# Side-chain swaps in a minibinder against Excisionase

The target is Excisionase.

Target sequence: MQITLAKTIDLQQAWMAKDEAIVYFGYQHHKPTFQKLLREFKEHKEFKDGYRLVTSCMPIIHIQKFDEFLVWREKNKYKRNK

Starting binder: SARARVERAFREVLEAYRRAGKPVEISELSIRSAANRLYNRWKLRNPGKSEPSEEEMRAILREARRIAREILEAQLQ

All structures and binding outcomes here are computed, and none has been measured.

## 1. Ser27→Tyr and Arg45→Trp

Once Ser27→Tyr and Arg45→Trp are in the binder, predicted affinity falls far below the baseline, the best design so far. Loop residue Ser27 grazes the target's Glu74 and Lys77, while Arg45, in helix 2, rests against its Leu11. With the rings in place, no reliable binding position emerges. Either may be too bulky, and the starting design stays.

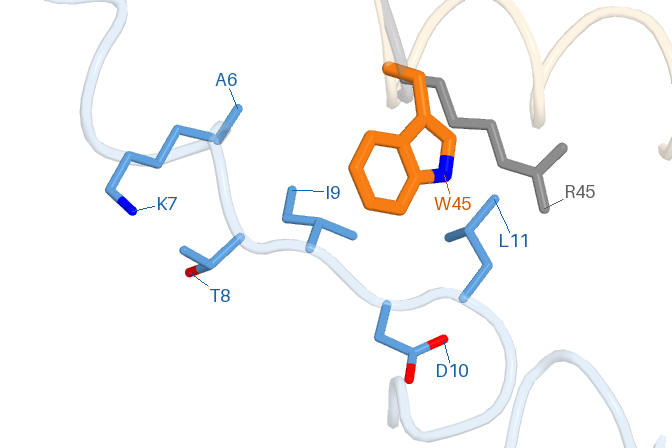
Arg45→Trp near target Leu11, overlaid on the earlier pose, with the old side chain gray, the new one orange and target residues blue. Throughout, dashed lines are the polar contacts of just the one model drawn; the text goes by what most predictions agree on, which may be fewer bonds.

## 2. Glu25→His and Arg41→Tyr

When Glu25→His and Arg41→Tyr are introduced, the modelled complex is much weaker. The binder sits differently: loop position 25 trades light contact with the target's Glu74, Lys77 and Tyr78 for a brush with its Glu20. Position 41, in helix 2, leaves the target's Leu11 and finds no lasting partner. Both swaps remove a charge, and their effects cannot be separated.

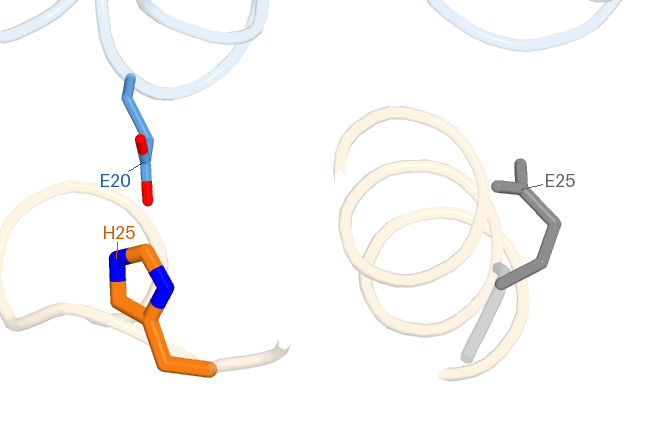
Glu25→His near target Glu20, with the old binder overlaid on the new pose.

## 3. Val24→Pro and Gln75→Arg

Val24→Pro with Gln75→Arg likely makes a far looser binder than the baseline. Val24 only skims the target's Tyr78, but Gln75, in helix 3, lies against that ring and hydrogen-bonds to the backbone of target Glu74. The variant cannot be placed with confidence. Proline may distort the loop, or arginine may be repelled by nearby target lysines.

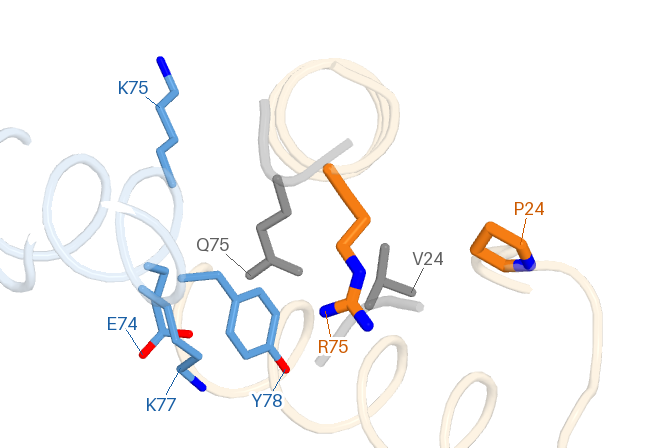
Val24→Pro and Gln75→Arg near target Glu74, Lys75, Lys77 and Tyr78, overlaid on the earlier pose.

## 4. Arg5→Glu

By the model's reckoning, the Arg5→Glu variant binds far more weakly than the baseline. Arg5, in helix 1, has no persistent contact with the target, yet reversing its charge leaves the complex ill-defined. The contacts do not explain this.

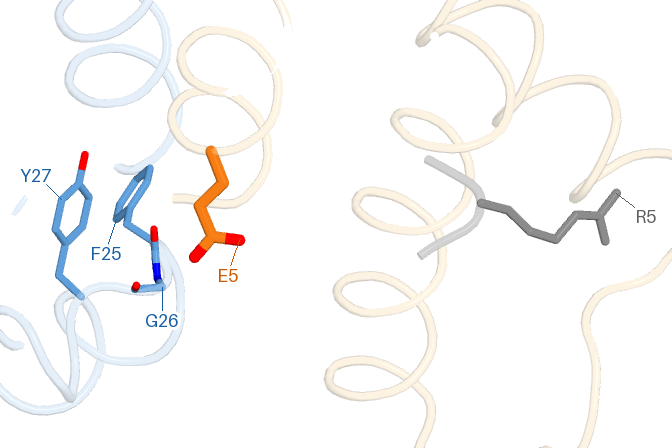
Arg5→Glu with target Phe25, Gly26 and Tyr27, overlaid on the earlier pose.

## 5. Arg37→Tyr and Gln75→Tyr

With Arg37→Tyr and Gln75→Tyr in the sequence, predicted affinity drops sharply. Arg37, in helix 2, lies along the target's Phe25 and Leu70 and forms a salt bridge with its Asp67, which tyrosine cannot do. The other swap removes the amide that meets the backbone of target Glu74. Either loss could explain why no convincing complex appears.

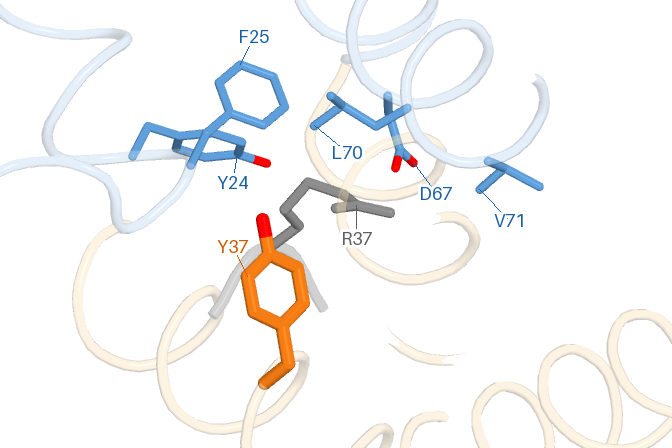
Arg37→Tyr near target Phe25, Asp67 and Leu70, overlaid on the earlier pose.

## 6. Ile60→Leu and Leu72→Phe

When Ile60→Leu and Leu72→Phe are introduced, the modelled complex is tighter. Neither helix 3 position holds the target before or after. Elsewhere, the backbone of binder Pro23 gains a hydrogen bond to target Tyr78, and Ile26 settles against target Glu74. Binder Ser30 and Ile71 lose their packing against target Glu74 and Lys75, respectively. One or both swaps may adjust the binder's own fold. The pair enters the baseline.

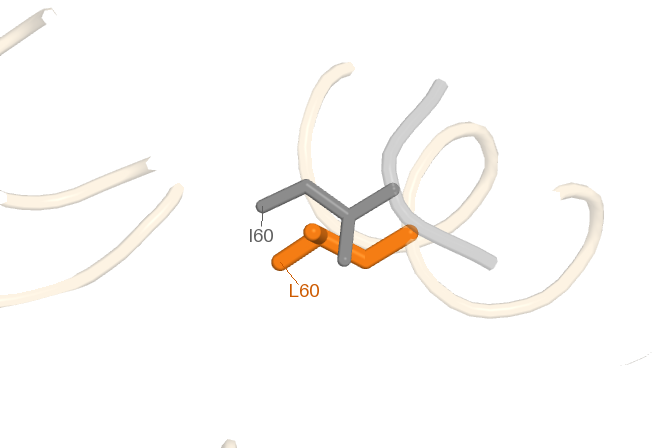
Ile60→Leu, with no target residue close enough to draw.

## 7. Ser33→Leu

Ser33→Leu likely loosens binding greatly. Ser33, in helix 2, hydrogen-bonds to the backbone of the target's Phe25 and nestles against its Tyr27. Leucine has no hydroxyl and needs more room, which plausibly explains why the variant finds no dependable fit.

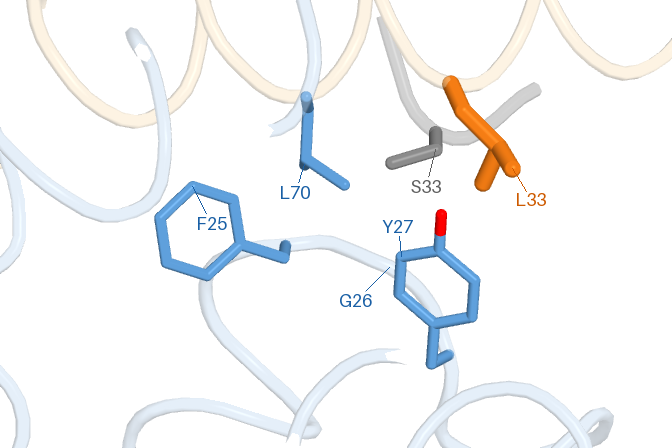
Ser33→Leu near target Phe25, Gly26 and Tyr27.

## 8. Ala74→Asp

By the model's reckoning, Ala74→Asp gives a much weaker binder. Ala74, in helix 3, sits against the target's Lys75. An acid might seem a natural partner for lysine, but the binding position becomes uncertain. The space may be too tight for a larger, charged group.

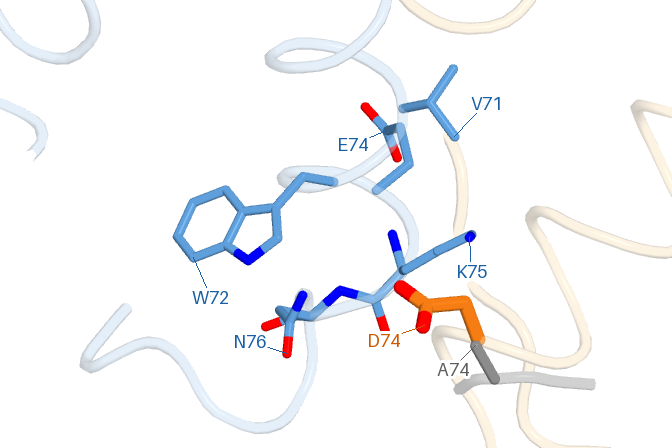
Ala74→Asp near target Val71, Glu74 and Lys75, overlaid on the earlier pose.

## 9. Asn36→Tyr

Once Asn36→Tyr is in place, predicted affinity is far lower. Asn36, in helix 2, hydrogen-bonds to the backbone of the target's Val23 and lies over its Gly26. The variant has no credible docking position, probably because a long ring cannot mimic a short amide so close to the target's main chain.

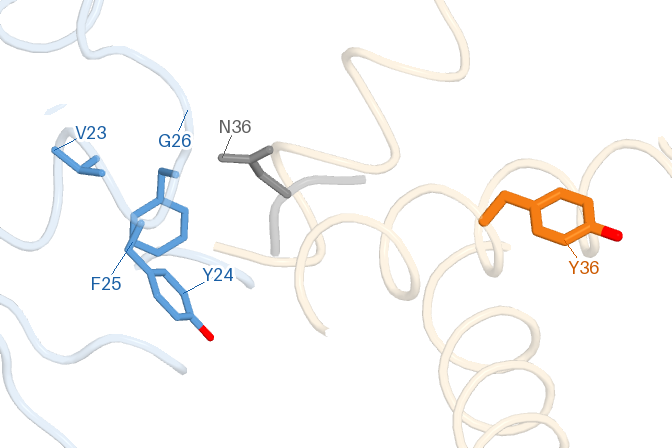
Asn36→Tyr near target Val23, Tyr24 and Gly26, overlaid on the earlier pose.

## 10. Glu25→Tyr

When Glu25→Tyr is introduced, the modelled complex weakens greatly. Glu25 now rests against the target's Lys77, whereas tyrosine leans on its Tyr78. Binder Asn36 also loses its hydrogen bond to the backbone of target Val23. As with the earlier histidine, giving up an acid near a lysine may contribute.

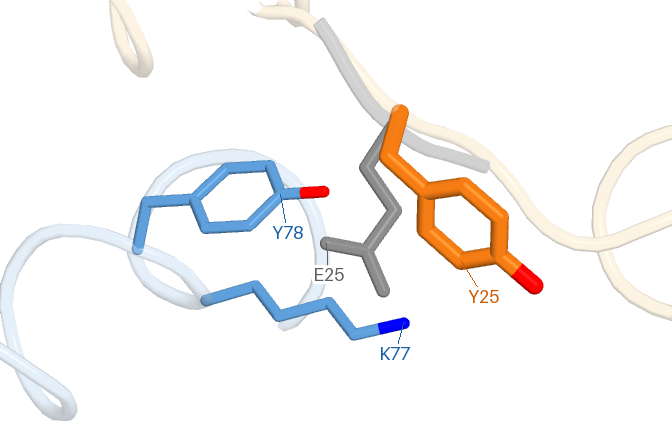
Glu25→Tyr near target Lys77 and Tyr78.

## 11. Ala74→Gly

Ala74→Gly likely makes a tighter binder than the baseline. Alanine touches the target's Lys75, while glycine instead uses its backbone to hydrogen-bond with target Lys79. Binder Glu25 gains a bond from its backbone to target Lys77, Ile71 regains contact with target Lys75, and Gln75 bonds to that same lysine, backbone to backbone. Removing the methyl seems to let the chains nestle closer, consistent with the aspartate result. Gly74 joins the baseline.

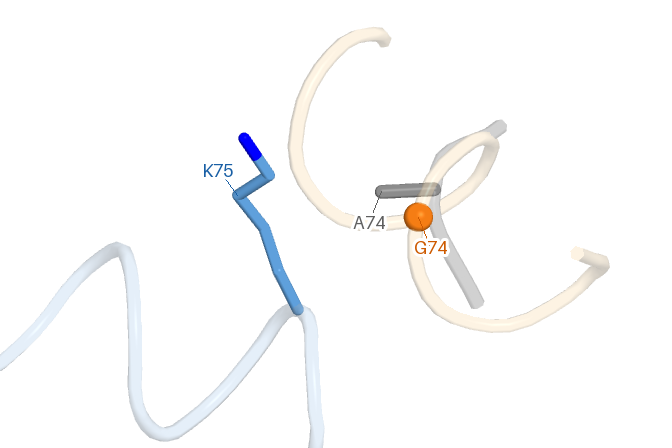
Ala74→Gly beside target Lys75.

## 12. Pro23→Gly and Leu29→Pro

By the model's reckoning, the variant with Pro23→Gly and Leu29→Pro binds far less well. Pro23 lightly touches the target's Tyr78, and Leu29, in helix 2, covers its Tyr27, His30 and Thr33. No trustworthy arrangement remains. Glycine may slacken the loop, while proline may disturb the helix and leave that patch uncovered.

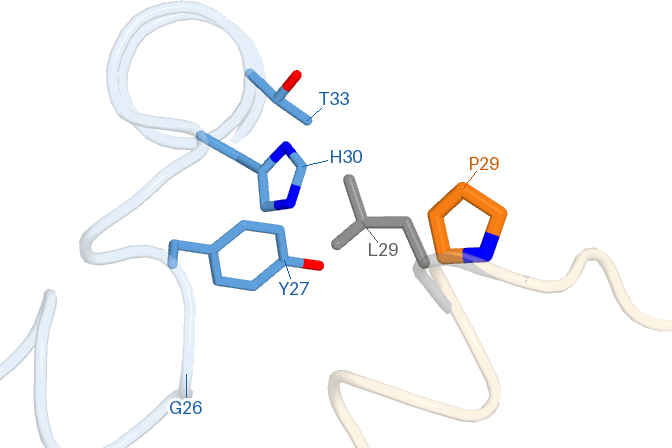
Leu29→Pro near target Tyr27, His30 and Thr33.

## 13. Asn36→Tyr

With Asn36→Tyr in the Gly74 baseline, predicted affinity again falls steeply. Here the asparagine bonds to the backbones of both target Val23 and Tyr24, and tyrosine once more leaves the complex unresolved. The repeat suggests that the need for a compact polar group persists despite changes elsewhere.

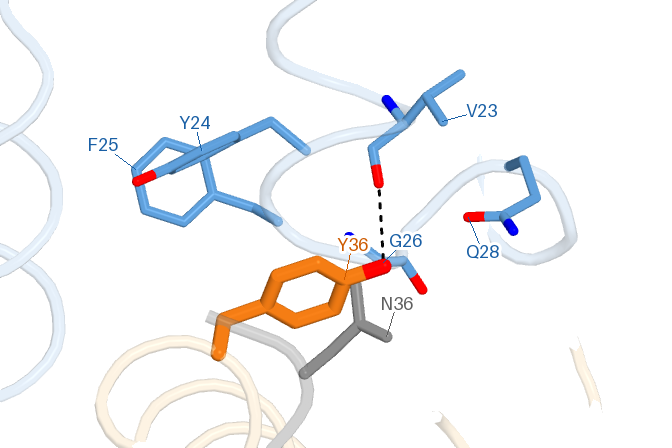
Asn36→Tyr near target Val23, Tyr24, Gly26 and Gln28.

## 14. Arg5→Glu and Val24→Pro

When Arg5→Glu and Val24→Pro are introduced, the modelled complex is much weaker. Arg5 still has no regular partner on the target, Val24 just reaches its Tyr78, and the variant has no clear placement. Arg5→Glu did this alone on the starting design, so the proline's share is unknown.

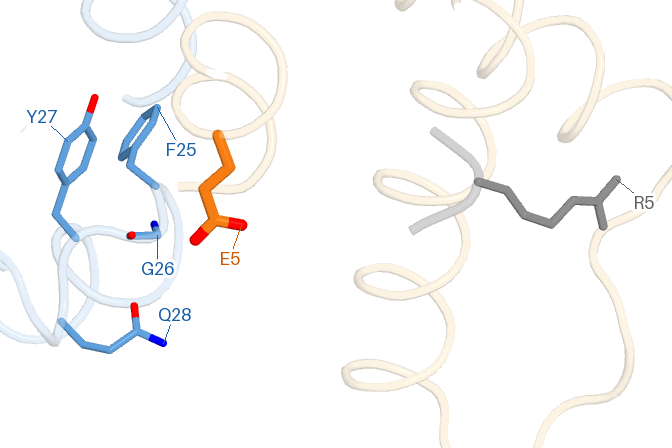
Arg5→Glu with target Phe25, Tyr27 and Gln28, overlaid on the earlier pose.

## 15. Glu55→Ala and Gly74→Ala

Glu55→Ala with Gly74→Ala likely makes a far looser binder. Position 55, in helix 3, stays off the target. Ala74 returns to the target's Lys75, giving up the bond to its Lys79. Binder Glu25 trades its bond with target Lys77 for contact with Tyr78, while Arg41 and Ile71 slip off target Leu11 and Lys75, respectively. This largely undoes what glycine brought, although Glu55→Ala may also contribute.

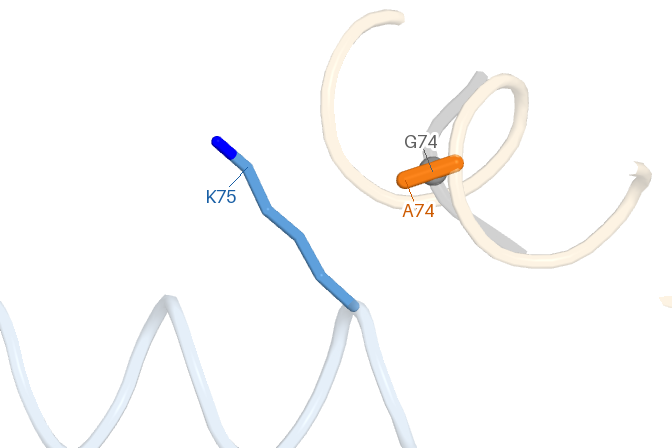
Gly74→Ala beside target Lys75.

## 16. Ile26→Ala and Ser33→Tyr

By the model's reckoning, Ile26→Ala with Ser33→Tyr binds much more weakly than the baseline. Alanine shortens the loop side chain that leans on the target's Glu74, and tyrosine replaces the small serine bonded to the backbone of its Phe25. The model cannot settle on a complex. Crowding at position 33 would match the leucine result, but neither swap is isolated here.

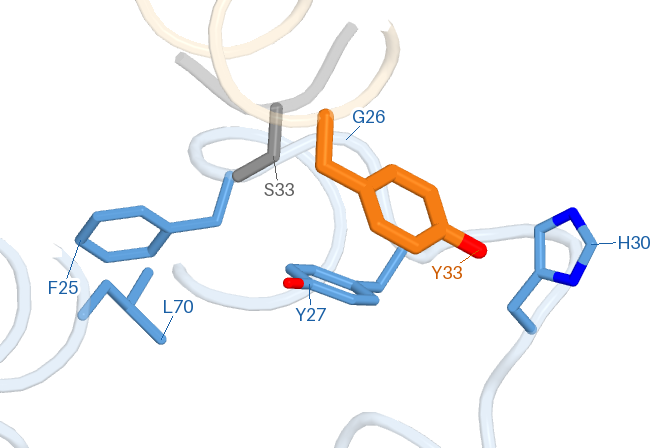
Ser33→Tyr near target Phe25, Gly26 and Tyr27.

## 17. Arg3→Lys

Once Arg3→Lys is in the sequence, predicted affinity is about the same. Neither side chain engages the target from this helix 1 position, and the positive charge is conserved. The baseline keeps Arg3.

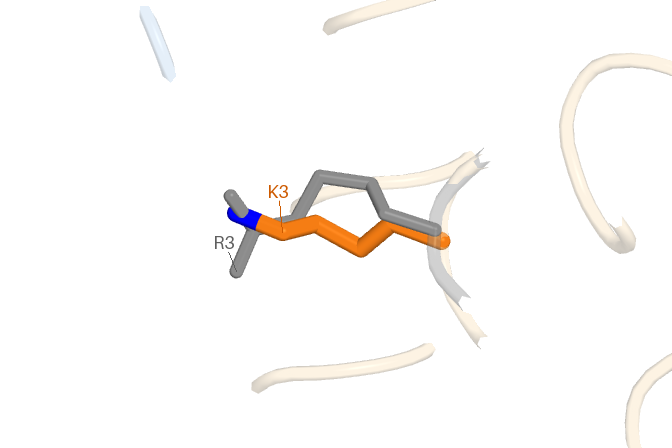
Arg3→Lys, with no target residue close enough to draw.

## What this target wants

The best design is variant 11, carrying Ile60→Leu, Leu72→Phe and Ala74→Gly. It is predicted to bind far better than the start, with a confidently modelled interface.

Final binder: SARARVERAFREVLEAYRRAGKPVEISELSIRSAANRLYNRWKLRNPGKSEPSEEEMRALLREARRIAREIFEGQLQ

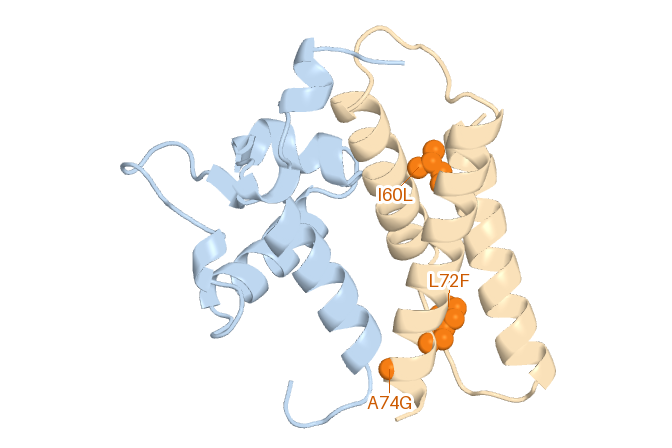
The final complex, with the target pale blue, the binder pale orange and side chains that differ from the start as orange spheres.

Along binder helix 2, the predictions favor compact polar side chains that reach the target's backbone from Val23 to Phe25: Ser33, Asn36 and the untested Asn40. Nonpolar Leu29 covers target Tyr27, His30 and Thr33, and Leu44 covers target Leu11 and Tyr24. Arg37 and Arg41 combine long stems for packing with salt bridges to target Asp67.

Opposite the target's stretch from Glu74 to Lys79, the predictions favor glycine at binder position 74, flanked by Ile71 for packing and Gln75 for hydrogen bonding. Binder Glu70 pairs with target Lys75, Glu25 reaches target Lys77, and Ile26 and Ser30 meet target Glu74. Away from the interface, Leu60 and Phe72 are favored as a pair.

The clearest things to avoid, according to the predictions, are bulk at binder positions 33 and 36, aspartate at 74, tyrosine at 25 and glutamate at 5. Prolines at 24 and 29 and aromatic rings at 27, 37, 41, 45 and 75 are also suspect, though each appears only alongside another swap.